Side-chain chemistry at a minibinder interface with ENX40_02980

The site on protein ENX40_02980 posed a mixed chemical problem. Its strands carried aromatic and aliphatic side chains that favor burial, while the surrounding helices and loops carried acids, amides and bases that are costly to strip of water. A 66-residue minibinder had to accommodate both. All structures and binding effects described here were computed, and none was measured.

The target sequence was: MSEQGFTEEEKQYLLRVARESIEATLDGKEYSPPQPPSERLLEKHGVFVTLTINGELRGCIGYLEPLKPLVYAVIDNAVNAAFEDPRFPPLQRNELSKIKIEISILSNPEEIHPHSPEELLKQLKPGVHGLIIRKGWAVATFLPQVWDELPTHEQFLANLCVKAGLYPDEWREPGMRFFIYTVEKFEEEK

The starting binder sequence was: MKREKVKQFGNVLFRLKEPENDEEARAYREILRKMEKAKNAEEAFKIYEEYSKKYPDLLRVQYYAR

The predicted pose of the binder on its target:
Amino acid sequence: MSEQGFTEEEKQYLLRVARESIEATLDGKEYSPPQPPSERLLEKHGVFVTLTINGELRGCIGYLEPLKPLVYAVIDNAVNAAFEDPRFPPLQRNELSKIKIEISILSNPEEIHPHSPEELLKQLKPGVHGLIIRKGWAVATFLPQVWDELPTHEQFLANLCVKAGLYPDEWREPGMRFFIYTVEKFEEEK
Amino acid sequence: MKREKVKQFGNVLFRLKEPENDEEARAYREILRKMEKAKNAEEAFKIYEEYSKKYPDLLRVQYYAR
């Protein structure tokens, strides 16, 4: 994560690219983004693209790792959130005017090593941290905005465990790995 | 609209893009064969780690987070 946020021009560029890539896909066309306004947008970042319709989740796909330049990561995840999120059917053209696009740019996740459940609770900051849990085959993440719906540590951690296919209290047991990250989030003003 | 091949383990999605050249086509066939045999996310992540540095656009790992 940079120590300064992205500029308004950079944010509007990324939101534009996300929407244009979805529209191009509906049209059956390849999409080439316009020249980015800064070299920062060519740096590698984890990123999630979230689509909502009337405040309800319509798709949310992302990369946790900073594997490709941010512009292209946004394109990939916008298209996949719209058409290839397994929870939803592919976006239809009549939904295009109804979606609201939100982009969450991730800091590099940092593994934390709490020595007890109590220490985990001290290290995990509601409203600030996204969390990745991993135990064996199970992996799941919640973005920081999920704290708005699950505001207590217990609610957040229990639901994240369930999302990973684990028992709700599994976060109290040994063997789970925890990674925290922060996001810079911005959305269309529709 | 072209569909990518997807192998899913819970909320983790491994996506395999159609190759654009002969080098990618060889890697694609290797990855496809290995991923079809992967029984769990750990095996899939090992395949991902093997190919992702050289072919970052070909095999990608994504998540749904909400």

Each variant was made from, and compared with, the best design so far, called the template.

The first variant combined M1N/V12F/E42W/Y63I. In the binder, terminal M1 had rested against target T25 and F83, V12 in strand 2 had grazed target V139, and E42 in helix 2 had met target W137. Binder Y63, in strand 3, had contacted target F48 and L64 and paired its backbone with target G62. Together the mutations lowered predicted affinity, and the template was kept. No reliable binding arrangement emerged, so the loss could not be traced to any one change.

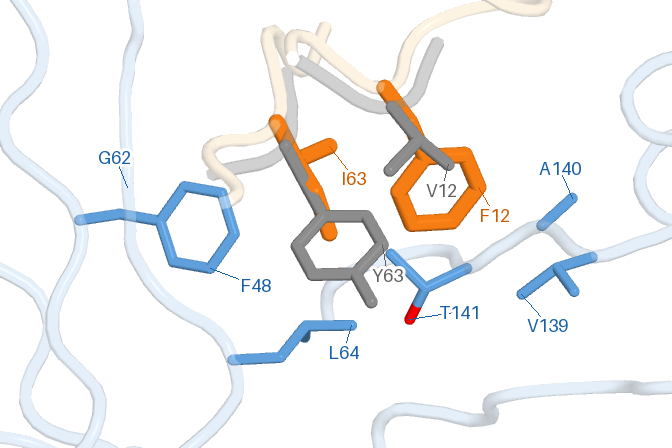
Y63I and V12F near target F48, G62, L64 and V139, with old side chains gray, new ones orange and target residues blue. Throughout, dashed lines are the polar contacts of just the one model drawn; the text goes by what most predictions agree on, which may be fewer bonds.

P56M replaced a binder loop proline that had no stable target contact. When it was applied, predicted binding stayed about flat, and it was not retained. The methionine only brushed target L67, and although binder E4 gained a hydrogen bond to target N80, these additions apparently mattered little.

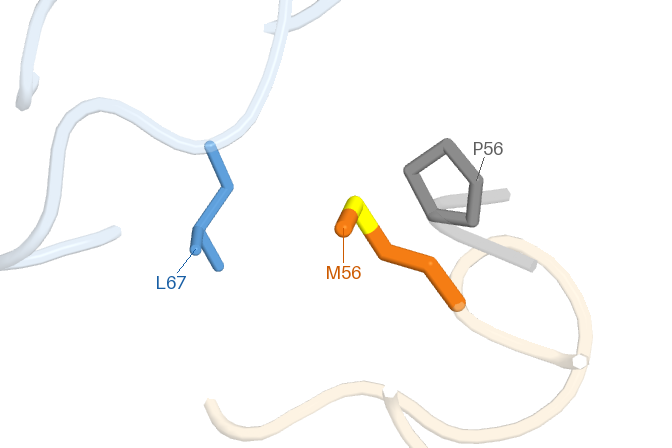
P56M beside target L67.

R60F altered strand 3, where the arginine had lain against and hydrogen-bonded to target Y63, forming a salt bridge with target D76 close to the like charge of target K68. The mutation had essentially no computed effect and was set aside. Phenylalanine kept only light contact with target Y63, while binder R3 acquired a bridge to D76. That replacement, with relief of charge repulsion, may have offset the losses.

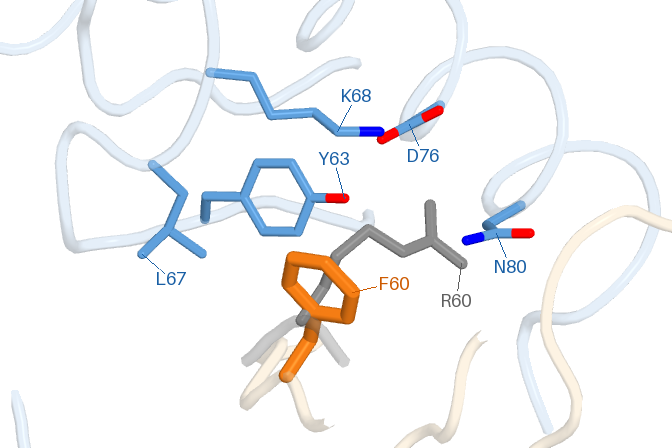
R60F among target Y63, L67, K68, D76 and N80.

N40W changed a binder loop residue with no persistent partner on the target. Given this mutation, expected binding was about unaltered, and the template stood. Tryptophan found no partner either, suggesting that added hydrophobic surface was of little use with nothing to cover it.

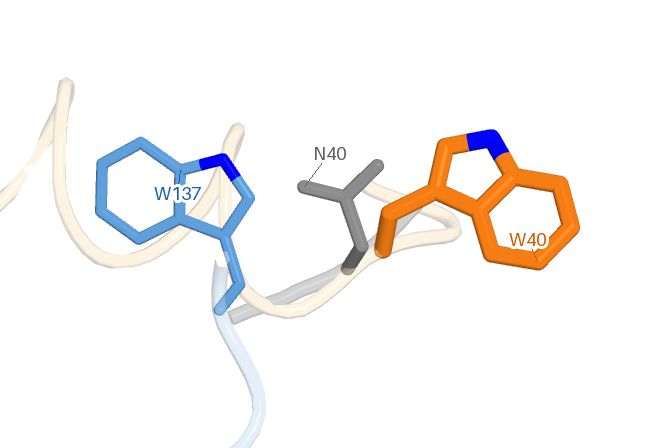
N40W and target W137.

R15F changed strand 2, where the arginine had contacted target N80 and E84, forming a salt bridge with E84 and a hydrogen bond to its backbone. Following this mutation, the binder was predicted to bind more strongly, and the variant became the template. Phenylalanine lay against E84 without either polar bond. An exposed salt bridge often yields little once desolvation is paid for, and a rigid ring may have covered this surface more cheaply.

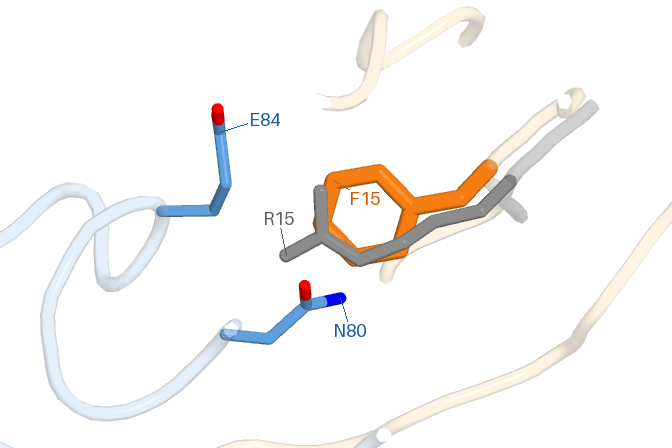
R15F beside target N80 and E84.

R3K altered strand 1, where the template's arginine formed a salt bridge with target D76 and a hydrogen bond from its backbone to target E84. The exchange lowered modelled affinity and was discarded. Lysine held no lasting contact, so positive charge alone seemed insufficient. A broad, planar group may have suited the position better.

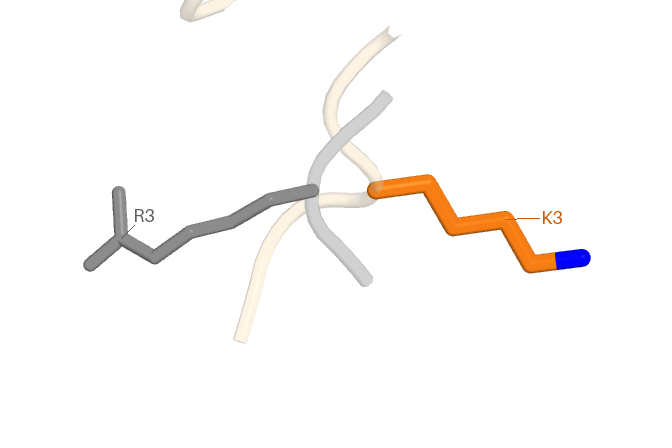
R3K, with the old binder laid onto the new pose and no target residue close enough to be drawn.

R3T/D57L/Y64W/A65F changed the same arginine and three other binder residues. Loop residue D57 had formed a salt bridge with target K68. Y64 in strand 3 had contacted target P86, R87 and K163, the adjoining loop residue A65 had met target F48 and L143, and both had bonded to K163 through their backbones. With the set applied, predicted binding fell sharply, and none of it was kept. The complex could not be placed with confidence. Crowding by the larger rings and loss of salt bridges were both plausible, but could not be separated.

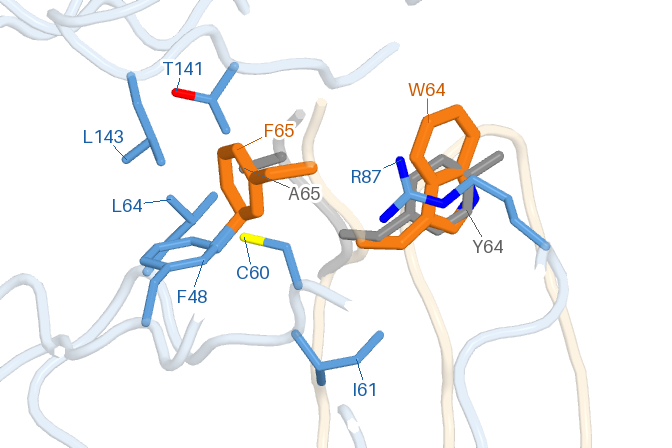
A65F and Y64W among target F48, C60, I61, R87 and L143.

D57A alone removed the binder carboxylate that had paired with target K68. It was computed to be strongly unfavorable, and the aspartate was retained. Again no dependable pose was found. This charge pair may have helped to position the binder, and its loss could have contributed to the preceding result.

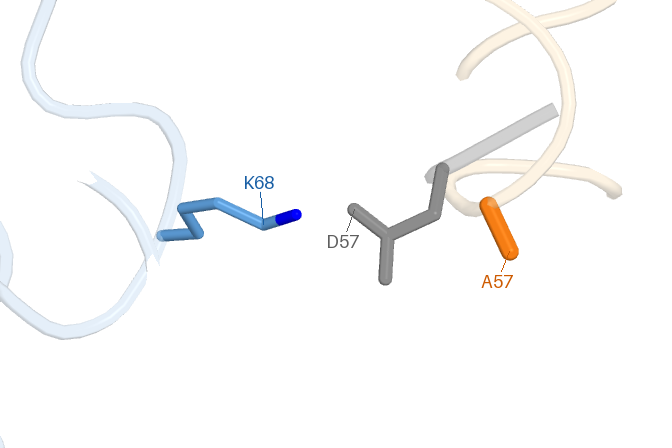
D57A near target K68, with the variant laid onto the earlier design's pose.

Y48K replaced a helix 2 tyrosine in marginal contact with target L67. Given this mutation, expected binding was diminished, and the template stayed. Lysine made no stable contact. So small a lost contact hardly explained the result, although the ring may also have supported the binder's own fold.

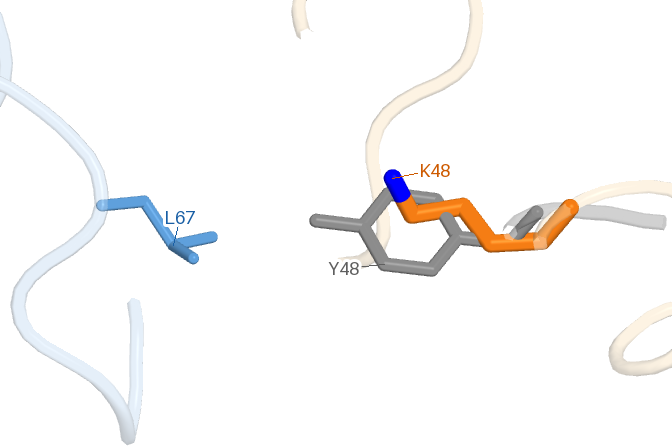
Y48K near target L67.

K2W changed a residue in the binder's opening loop that had skimmed target E84. Following this mutation, the binder was predicted to bind more weakly, and the variant was dropped. Tryptophan did not settle on the target, and binder R60 lost its hydrogen bond to target Y63, possibly through a shift in the pose.

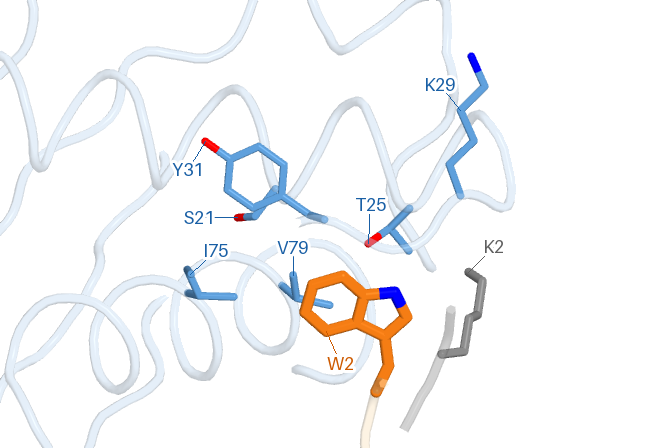
K2W near target T25, Y31, I75 and V79, with the old binder laid onto the new pose.

Y64T replaced the strand 3 tyrosine that had lain against target P86, R87 and K163 and bonded to K163 through its backbone. This mutation greatly raised predicted affinity and joined R15F in the template. Threonine kept contact with R87 and hydrogen-bonded to K163, while binder N11 gained a bond to the backbone of target V139. A small, strand-favoring residue with a hydroxyl probably fitted these polar surroundings better than a bulky ring. The earlier Y64W variant was consistent with this, though it did not isolate the position.

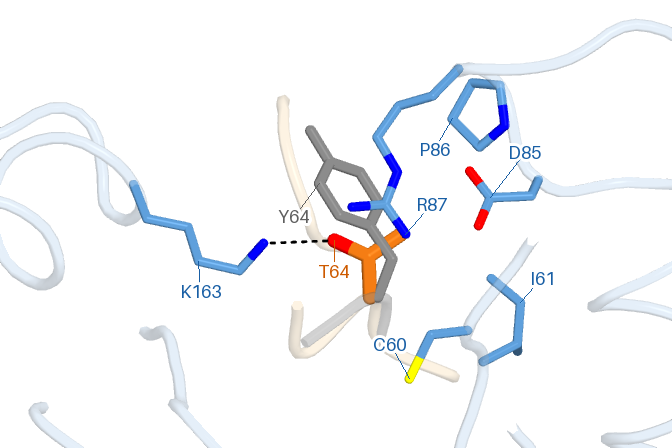
Y64T among target I61, P86, R87 and K163.

Q8R altered a strand 1 glutamine that rested on target P86. When it was applied, computed binding stayed roughly level, and it was not carried forward. Arginine kept the P86 contact and added a salt bridge to target E84 and a hydrogen bond to its backbone, while binder L13 reached target I61. As at binder position 15, pairing with E84 seemed to bring little net benefit.

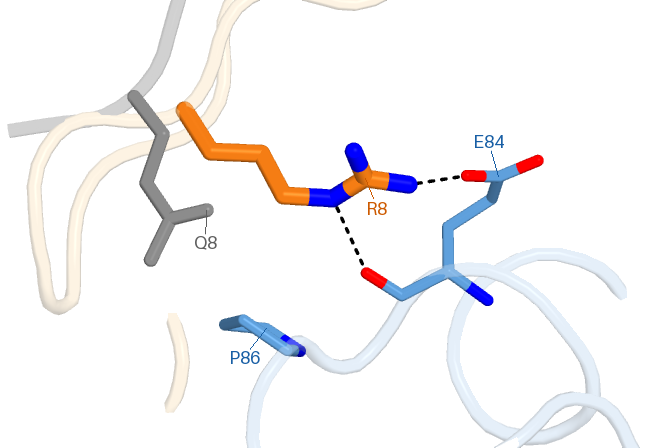
Q8R beside target E84 and P86.

F45P replaced a helix 2 phenylalanine that lay against target W137 and V139. The mutation was predicted to be highly unfavorable and was rejected. Proline lost both contacts, and the bonds from binder R60 to target D76 and from binder T64 to target K163 also disappeared. New interactions, including a salt bridge from binder E49 to target R134, did not compensate. Lacking an amide hydrogen, proline probably distorted the helix as well as removing hydrophobic surface.

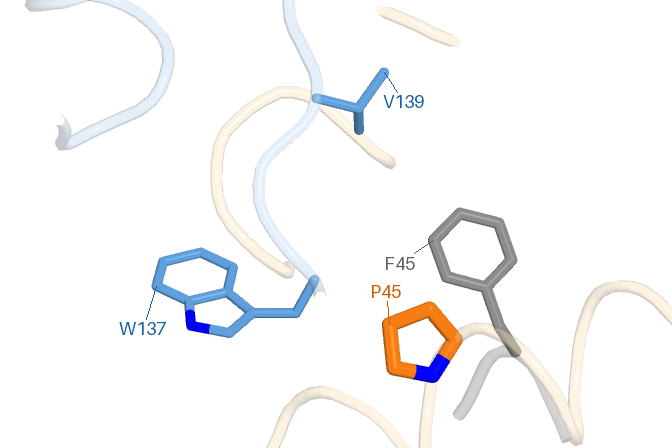
F45P beside target W137 and V139.

K5L changed a strand 1 lysine in faint contact with target E84 and P86. Given this mutation, expected binding was reduced, and lysine was kept. Leucine sat more closely against P86, so the contacts offered no clear explanation, although a positive charge near E84 had been lost.

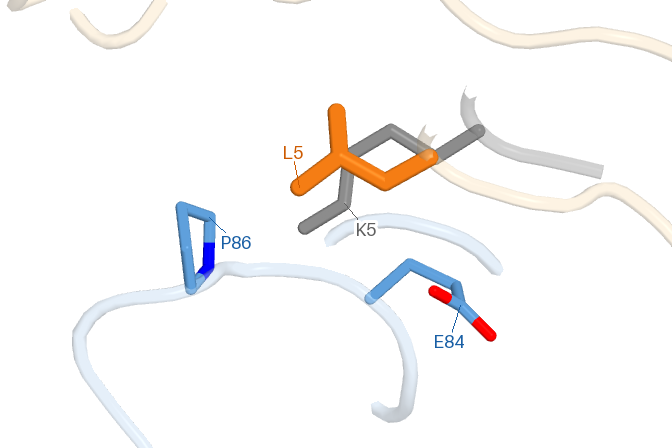
K5L near target E84 and P86.

R3Y replaced the strand 1 arginine, which in this template only grazed target N80. Following the mutation, modelled binding was weaker, and the template was unchanged. Tyrosine found no consistent contact, while binder R60 settled against target D76. The ring apparently offered nothing in return for the lost arginine in this setting.

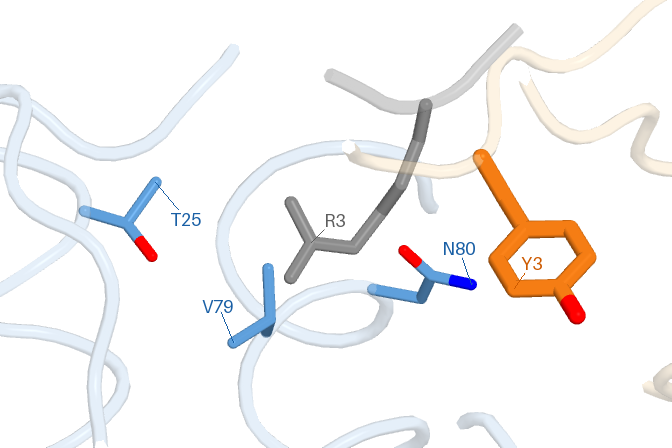
R3Y near target T25, V79 and N80.

K2R/R3Y/E4K/R60T combined that substitution with three others. Binder K2 and E4, in the opening loop and strand 1, had lacked stable contacts, and R3 had brushed target N80. Binder R60 had contacted target Y63 and bridged to target D76, close to target K68. This combination raised predicted affinity and became the template. Y3 now hydrogen-bonded to D76 and lay against target D76, V79 and N80. T60 kept the contact with target Y63, R2 and K4 held no contacts, and binder F45 lost touch with target V139. Shortening residue 60 may have freed D76 for tyrosine and eased repulsion from K68, but no variant isolated this effect from the changes at positions 2 and 4.

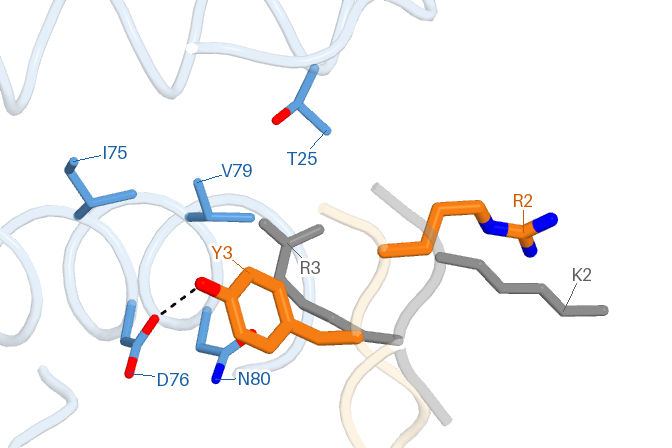
R3Y and K2R near target T25, I75, D76, V79 and N80.

The best design overall therefore carried K2R/R3Y/E4K/R15F/R60T/Y64T. It was predicted to bind far better than the starting binder, with a confidently modelled interface.

Its sequence was: MRYKKVKQFGNVLFFLKEPENDEEARAYREILRKMEKAKNAEEAFKIYEEYSKKYPDLLTVQYTAR

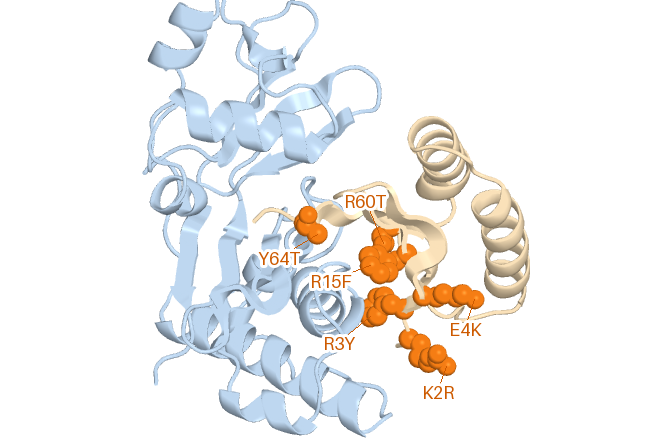
The whole final complex, with the target pale blue, the binder pale orange and side chains that differ from the start as orange spheres.

Taken together, the predictions favored an interface built on binder strand 3 and the tail after it. Q62 hydrogen-bonded to target N77 and N80, and binder Y63 paired with the backbone of target G62 while covering target F48, L64 and V139. The small A65 met target F48 and L143, and R66 formed salt bridges with target E102 and E149. None of these was varied alone, so their importance was inferred from contacts. The clearest preferences were for a small hydroxyl-bearing residue at binder position 64, phenylalanine at 15 against target N80 and E84, and phenylalanine over proline at 45 beside target W137. Aspartate at 57 was also favored, although its bridge to target K68 was not among the final contacts. Tyrosine at 3 was favored only in company with threonine at 60 and the changes at 2 and 4.

The predictions argued against proline within helix 2, removal of the acid at 57, lysine at 3 or 48, and hydrophobic replacements for the peripheral lysines at 2 and 5. Extra salt bridges to target E84 and extra bulk in loosely engaged loops brought no computed gain.